# A nanobody against the bacterial ribonuclease P protein

A tyrosine projects from a helix of the bacterial ribonuclease P protein component, beside a hydrophobic stretch of β-sheet ringed by lysines and arginines. That surface was the site for this series of nanobody variants. The structures and every shift in binding came from computation, not experiment.

Target sequence: MLPKENRLQSRDFKIVYKQGKKYRGKYGMLIVTRNNTEQESRIGFVVSKKIGNAVMRHRMTRILREICRDIFKNREKEKGFKCIYVAFEYCNSSLVLRDELSKHFKNAFRDFKKS

Starting nanobody: EVQLVESGGGVVQPGGSLRLSCAASGFNIDDPGMHWVRQAPGKGPEWVSSIFPYIELSLYADSVKGRFTISRDNSKNTLYLQMNSLRPEDTALYYCARTVPKSGDVLVVDDEDVYSSQGTLVTVSS

In silico complex, binder last:
């Protein structure tokens, strides 16, 4: 379950989608922006039908939400990130998806420290 | 009011080409993404292709990859599907659809657009 304060709000999807820096992996693409005046980091999901049927899409979304909850937990210094993950290849392994997302967030946290 | 109007369908021989258009009004097609869906006679809807313009991502069903190309023209608020090397199994009613919120943090293809529009019929037969 992703806490409400870490859920991207509808009004922010367009901004993140349009302006965000892109980190492409095998199963999806992480798009990242940052506003340092914001207290929380937030993520939303675009679940492509390339994933598969509704059961598969719900399962992958649940795994992704759990991973992102863990990534945002204890991240006091990485505030104000607004992100979208576009899922376009099915994966039901939490370990595999966590590895991909952790690499993306590591790169994003590094890249946005320079600004 | 949101409207999607498909056109460009017709009857072609196997190996032929068609270009489908989807004219959109009431929203901007570049945000967050647009999709083509088809429904063959007696079958359920099948996803064909998606375009997510701001992230330069186009996705295709395996059955059409290499033969179909999704594109858009923002100045006309119009989505296109270029279909080449058409096969009899491509025969279907083709619909366009937009991406909409399912919950506050998840966006999905709008199934109401598929069921509420007329679509455009593509028939591939010799």
């Amino acid at each position: 379950m992703l806490p409400k304060e870490n859920r991207l709000q509808s009004r922010d999807f367009k901004i993140v989608y349009k302006q965000g820096k892109k980190y492409r992996g095998k199963y999806g693409m992480l798009i990242v922006t940052r506003n340092n005046t914001e207290q929380e980091s937030r993520i939303g999901f675009v679940v492509s039908k390339k994933i598969g049927n509704a059961v598969m899409r719900h399962r992958m979304t649940r795994i992704l939400r759990e991973i992102c909850r863990d990534i945002f937990k204890n991240r006091e210094k990485e505030k104000g990130f607004k992100c979208i993950y576009v899922a376009f290849e099915y994966c039901n392994s939490s370990l595999v998806l966590r590895d991909e997302l952790s690499k993306h967030f590591k790169n994003a946290f590094r890249d946005f420290k320079k600004s | 009011e949101v409207q999607l109007v498909e056109s460009g369908g017709g009857v072609v021989q196997p190996g032929g080409s068609l270009r489908l258009s989807c004219a959109a009004s009431g929203f901007n097609i570049d945000d967050p993404g647009m999709h083509w869906v088809r429904q063959a006679p007696g079958k359920g809807p099948e996803w064909v292709s998606s375009i997510f313009p701001y992230i330069e991502l186009s996705l295709y069903a395996d059955s059409v990859k290499g033969r179909f190309t999704i594109s858009r023209d923002n100045s006309k608020n119009t989505l296109y599907l270029q279909m080449n090397s058409l096969r009899p199994e491509d025969t279907a009613l083709y619909y366009c659809a937009r991406t909409v919120p399912k919950s506050g943090d998840v966006l999905v293809v709008d199934d109401e657009d598929v069921y509420s529009s007329q679509g455009t019929l593509v028939t591939v037969s010799s």

Numbering runs sequentially along each chain and follows no antibody scheme. In the starting model, binder F52, Y54 and I55, in and around CDR2, gathered at that tyrosine, target Y17. CDR3 ran alongside the target strand carrying F45 and V47.

## V106W

Binder V106, in CDR3, rested against target F45. With tryptophan there, the variant ranked far worse than the start. It could not be placed reliably on the target, possibly because an indole was too bulky to fit beside the strand.

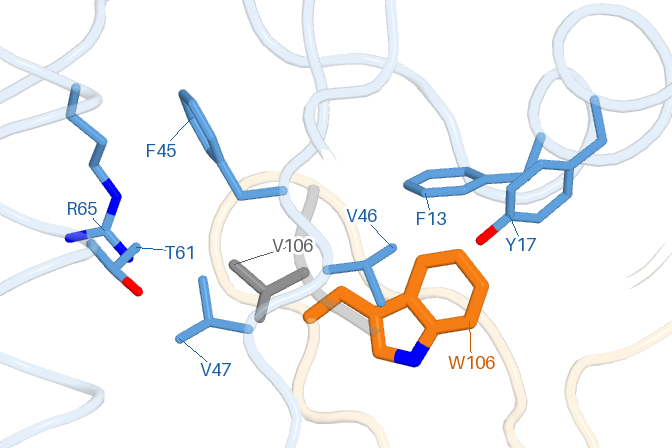
V106W among target F13, Y17, F45, V46 and V47, with the old side chain gray, the new one orange and target residues blue. Only one of the repeated predictions is pictured each time, with dashes for its possible hydrogen bonds; only those that persist from model to model count as bonds in the text.

## Y54H and G104L

Binder Y54 lay against target Y17 and K18, while G104 grazed target L8, Q9, S10 and F13. Predicted binding was reduced relative to the start, and no dependable pose emerged. A smaller ring at 54 or crowding at 104 could each have been responsible.

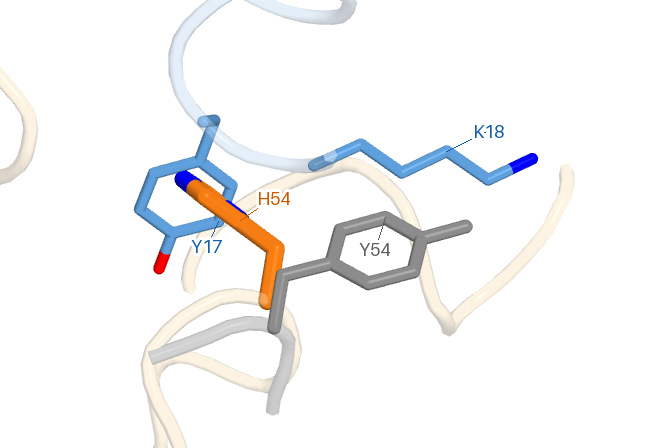
Y54H near target Y17 and K18, with the variant overlaid on the earlier pose.

## L57Y and V109T

Binder L57 contacted target F88, and binder V109 leaned on target K49. This pair underperformed the start by a wide margin in silico. The binding geometry was uncertain, so I could not separate added bulk at 57 from added polarity at 109.

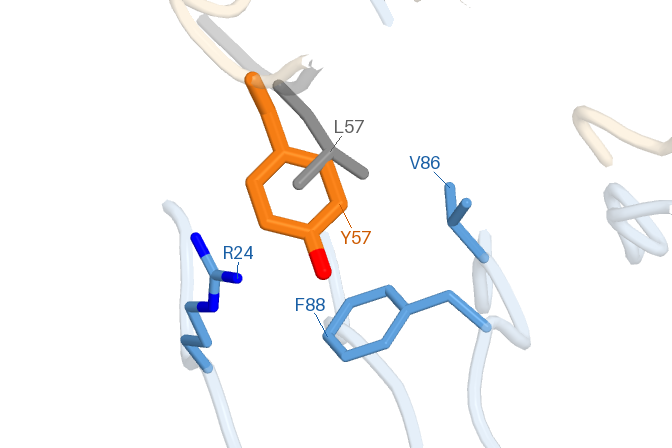
L57Y near target R24, V86 and F88, with the variant overlaid on the earlier pose.

## I55K and L59P

Binder I55 nestled among target Y17, K22, M29, I31 and V86, and L59 met target K50 and F88. The modelled interface deteriorated sharply, leaving no trustworthy pose, and the start remained the best design so far. Lysine would bring charge into a largely hydrophobic patch, and proline could distort the binder's strand. Either might have been enough.

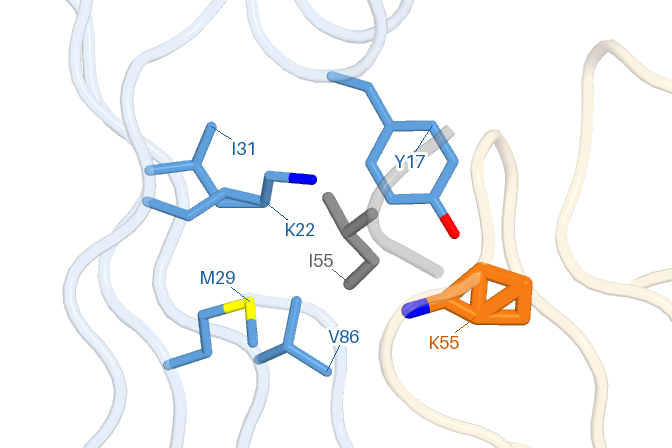
I55K among target Y17, K22, M29, I31 and V86, with the variant overlaid on the earlier pose.

## S103D

Binder S103 made only glancing contact with target R65. Aspartate improved predicted binding over the start and was carried forward. D103 formed a hydrogen bond to target S10, and binder V106 gained contact with target T61. A carboxylate is a good hydrogen-bond acceptor and probably also suited the basic surroundings.

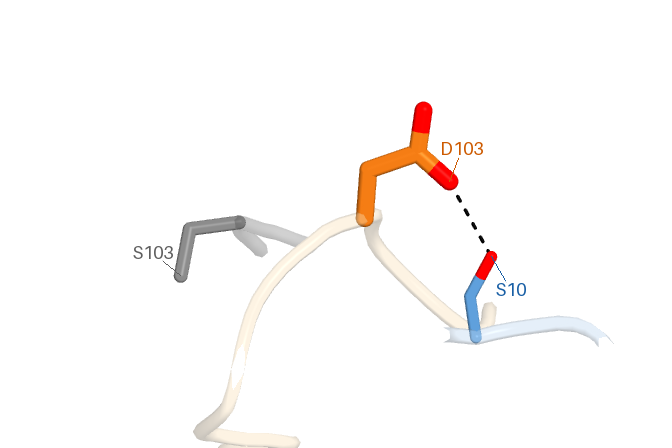
S103D beside target S10, with the old binder overlaid on the new pose.

## K102R, L107I and V109P

Binder K102 brushed target S10, and V109 now sat against target V47. Binder L107 touched target F13 and V46 and made backbone hydrogen bonds with F45 and V47. The triple variant outperformed the S103D design in silico and became the best design so far.

R102 only skimmed target L8, S10 and F13, and neither I107 nor P109 held a steady contact. Binder P101 gained target F13 and binder V108 gained target K49, while binder D105 lost target R7. The loop may have resettled favorably, but no single mutation could be credited.

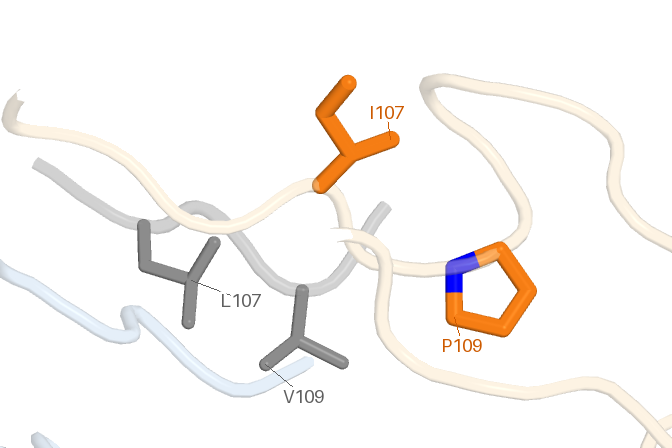
V109P and L107I, with the old binder overlaid on the new pose and no target residue near enough to draw.

## D103S

Binder D103 lay against target Q9 and hydrogen-bonded to the backbone of S10. Returning it to serine weakened the modelled interaction, so aspartate stayed. Serine scarcely reached target S10, which supported the idea that the hydrogen bond was useful, although contacts elsewhere also shifted.

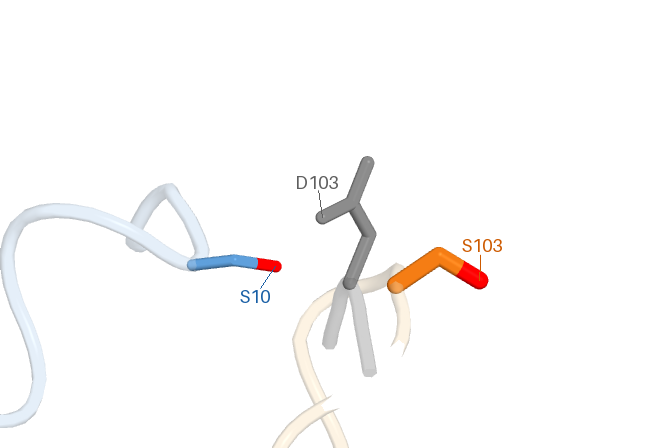
D103S beside target S10, with the old binder overlaid on the new pose.

## R102H

Binder R102 had only marginal contact with target L8, S10 and F13. The histidine variant ranked worse than the best design so far and was dropped. H102 still grazed target S10, and such faint contacts did little to explain the difference.

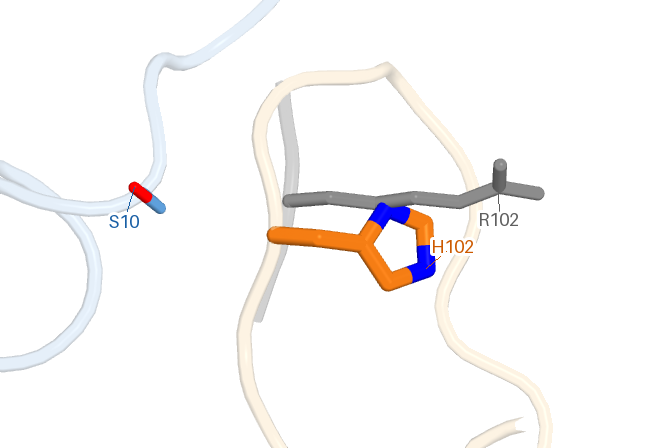
R102H beside target S10.

## I55L, R102F and V106I

Binder I55 touched target Y17, K22, M29 and I31, and R102 hovered near target L8, S10 and F13. Binder V106 contacted target F13 and V46 and paired its backbone with F45. Predicted binding was greatly reduced, and none of the three mutations was kept. No reliable pose was available to show whether the loss came from removing arginine or reshaping the two aliphatic side chains.

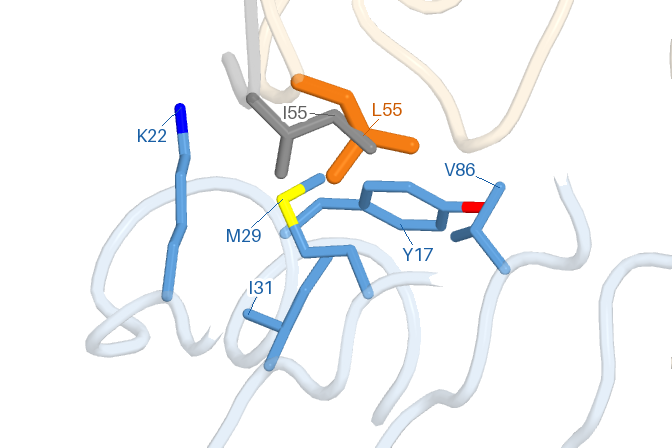
I55L among target Y17, K22, M29, I31 and V86.

## D103L and D110Y

Binder D103 engaged target Q9 and S10, while D110 formed a salt bridge with target K49. With both replaced, the variant underperformed the best design so far in silico.

L103 found no lasting contact, and Y110 lay against target K49 without the charge pairing. Binder P101 also lost target S10 and F13. New backbone hydrogen bonds from binder P32 and Y60 to target Y17 and K50 apparently did not compensate.

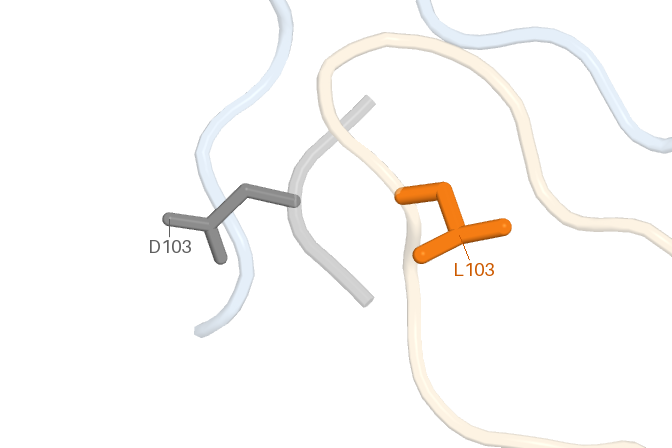
D103L, with the old binder overlaid on the new pose and no target residue near enough to draw.

## Y54N and L57D

Binder Y54 covered target Y17 and K18, and L57 met target F88. The modelled interface deteriorated, and both original residues stayed.

The new contacts looked attractive: N54 hydrogen-bonded to the backbone of target Y17 and K18 and, through its own backbone, to K22, while D57 formed a salt bridge with target R24. But binder P32 lost target Y17, and binder I55 lost target K22. Polar bonds must compete with water, and these probably did not repay the lost packing.

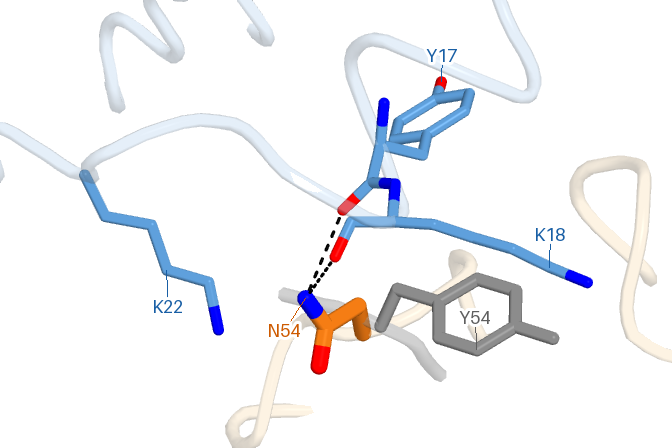
Y54N beside target Y17, K18 and K22.

## G104D

In the best design so far, binder G104 made backbone hydrogen bonds with target L8 and F45. Aspartate made the modelled interaction much weaker, so glycine was retained. Both bonds disappeared, and D104 merely brushed target R7 and L8. Any benefit of negative charge was likely outweighed by a side chain that kept the backbones apart.

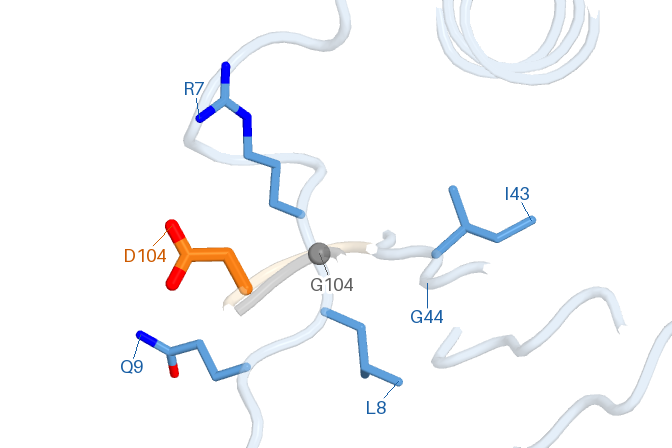
G104D near target R7, L8, Q9, I43 and G44.

## G33N and P109V

Neither binder G33, in CDR1, nor P109 had a persistent contact with the target. This variant ranked better and became the best design so far.

The restored V109 settled against target V47, and N33 lightly touched target Y17 and V46. Binder F52, P53 and Y60 gained contacts with target V86, Y17 and K50 respectively, while some others lapsed, including binder I55 with target M29. Valine suits an extended strand better than proline, a plausible reason, but its effect was not separated from that of N33.

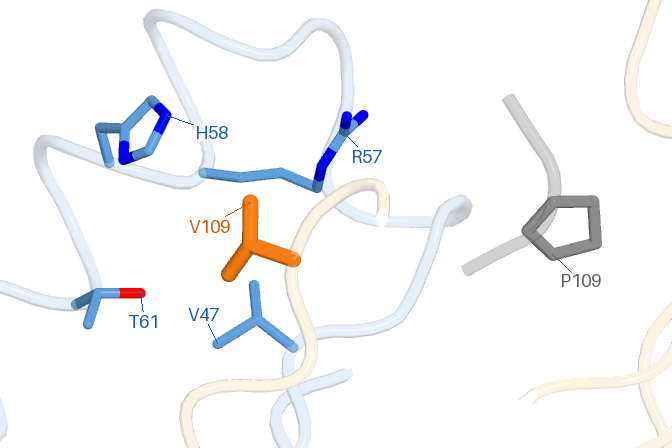
P109V near target V47, R57, H58 and T61, with the old binder overlaid on the new pose.

## R102Y

Binder R102 now had just a slight contact with target S10. Tyrosine reduced predicted binding severely and was not kept. The variant had no well-defined pose, and arginine's sparse contacts did not account for so large an effect.

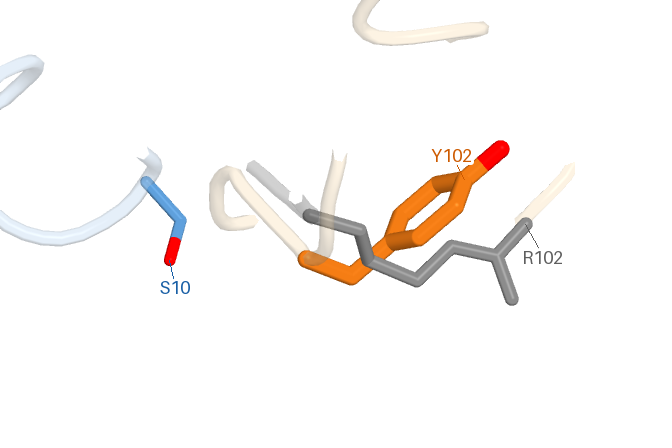
R102Y beside target S10.

## R102H with N33 and V109 present

Histidine again replaced binder R102, at the fringe of target S10. This time the variant ranked far worse than the best design so far and could not be positioned with confidence. Arginine may have contributed through its charge or through loop conformation, though the contacts established neither.

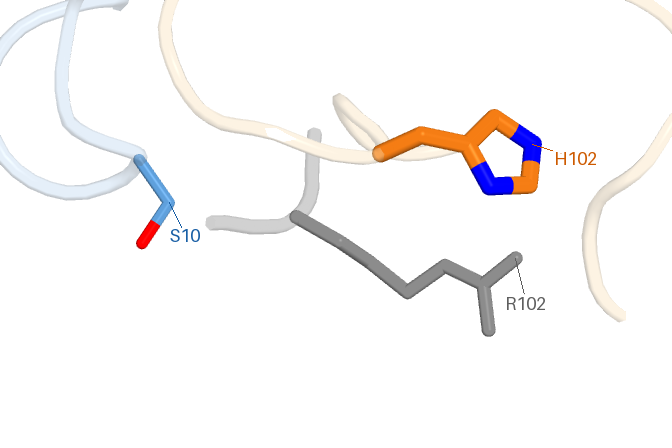
R102H beside target S10, with the variant overlaid on the earlier pose.

## I107L and V108H

Binder I107 only skimmed target F45 and V47, and V108 just reached target V47. The modelled interface improved, and both mutations were carried forward.

The restored L107 made backbone hydrogen bonds with target F45 and V47 and rested on T61. H108 stayed at the margin of target V47, R57 and T61. Leucine may have let the strands pair more closely in this context. However, isoleucine had also arrived in an improved variant, and neither swap was tested alone.

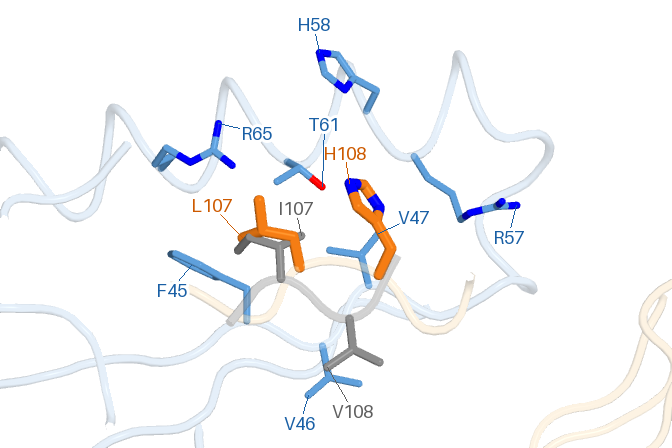
I107L and V108H near target F45, V46, V47, R57 and T61.

## F52L and R102A

Binder F52 lay across target V46 and V86, while R102 grazed target S10. The double variant badly underperformed the best design so far in silico and was set aside.

L52 kept target V86 but lost V46, and A102 remained marginal at target S10. Binder D31 and L59 also lost their packing against target K14 and F88. Leucine probably underfilled the space left by the ring, but removing arginine may have mattered as well.

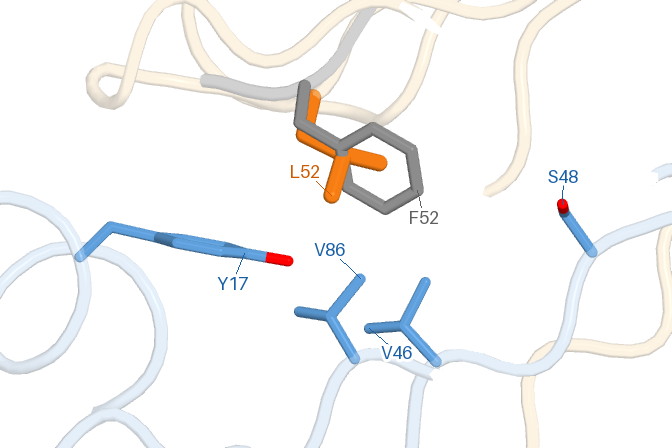
F52L among target Y17, V46, S48 and V86.

## The final design and what the target favors

The best design overall was the one produced by I107L and V108H, and it ranked far better than the start. With positions 107 and 109 back at their starting residues, its net mutations were G33N, K102R, S103D and V108H. Its interface was predicted with confidence.

Final nanobody: EVQLVESGGGVVQPGGSLRLSCAASGFNIDDPNMHWVRQAPGKGPEWVSSIFPYIELSLYADSVKGRFTISRDNSKNTLYLQMNSLRPEDTALYYCARTVPRDGDVLHVDDEDVYSSQGTLVTVSS

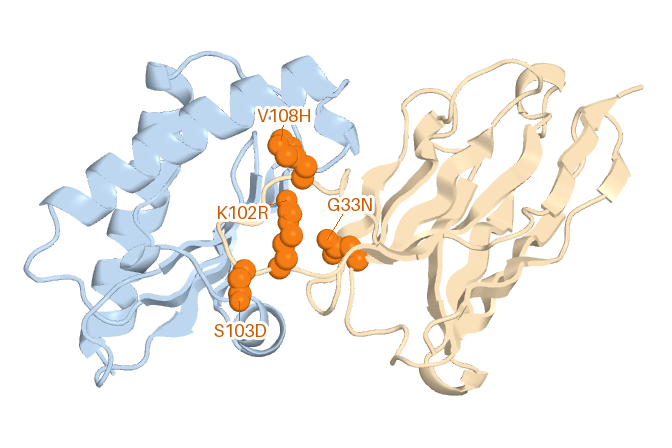
The whole final complex, with the target pale blue, the binder pale orange and side chains that differ from the start as orange spheres.

The predictions favored a CDR3 that paired with the target's strand, joining the backbones of binder V106, L107 and V109 to target F45 and V47. Medium-sized aliphatic side chains suited that stretch, preceded by glycine at 104 and an aspartate at 103 that reached target S10. Arginine was preferred at binder 102, for reasons the contacts left unclear.

Around target Y17, V46, V86 and F88, the models favored hydrophobic cover, with aromatic rings at binder 52 and 54 and aliphatic side chains at 55, 57 and 59, although these were only varied in combination. At the rim, binder D31, D62, D105 and D110 paired with target K14, K50, R65 and K49 respectively.

The predictions argued against a large ring at binder 106, a side chain at 104 and aromatic replacements at 102. They also disfavored trading the hydrophobic CDR2 contacts for polar or charged ones, even where new hydrogen bonds and a salt bridge formed.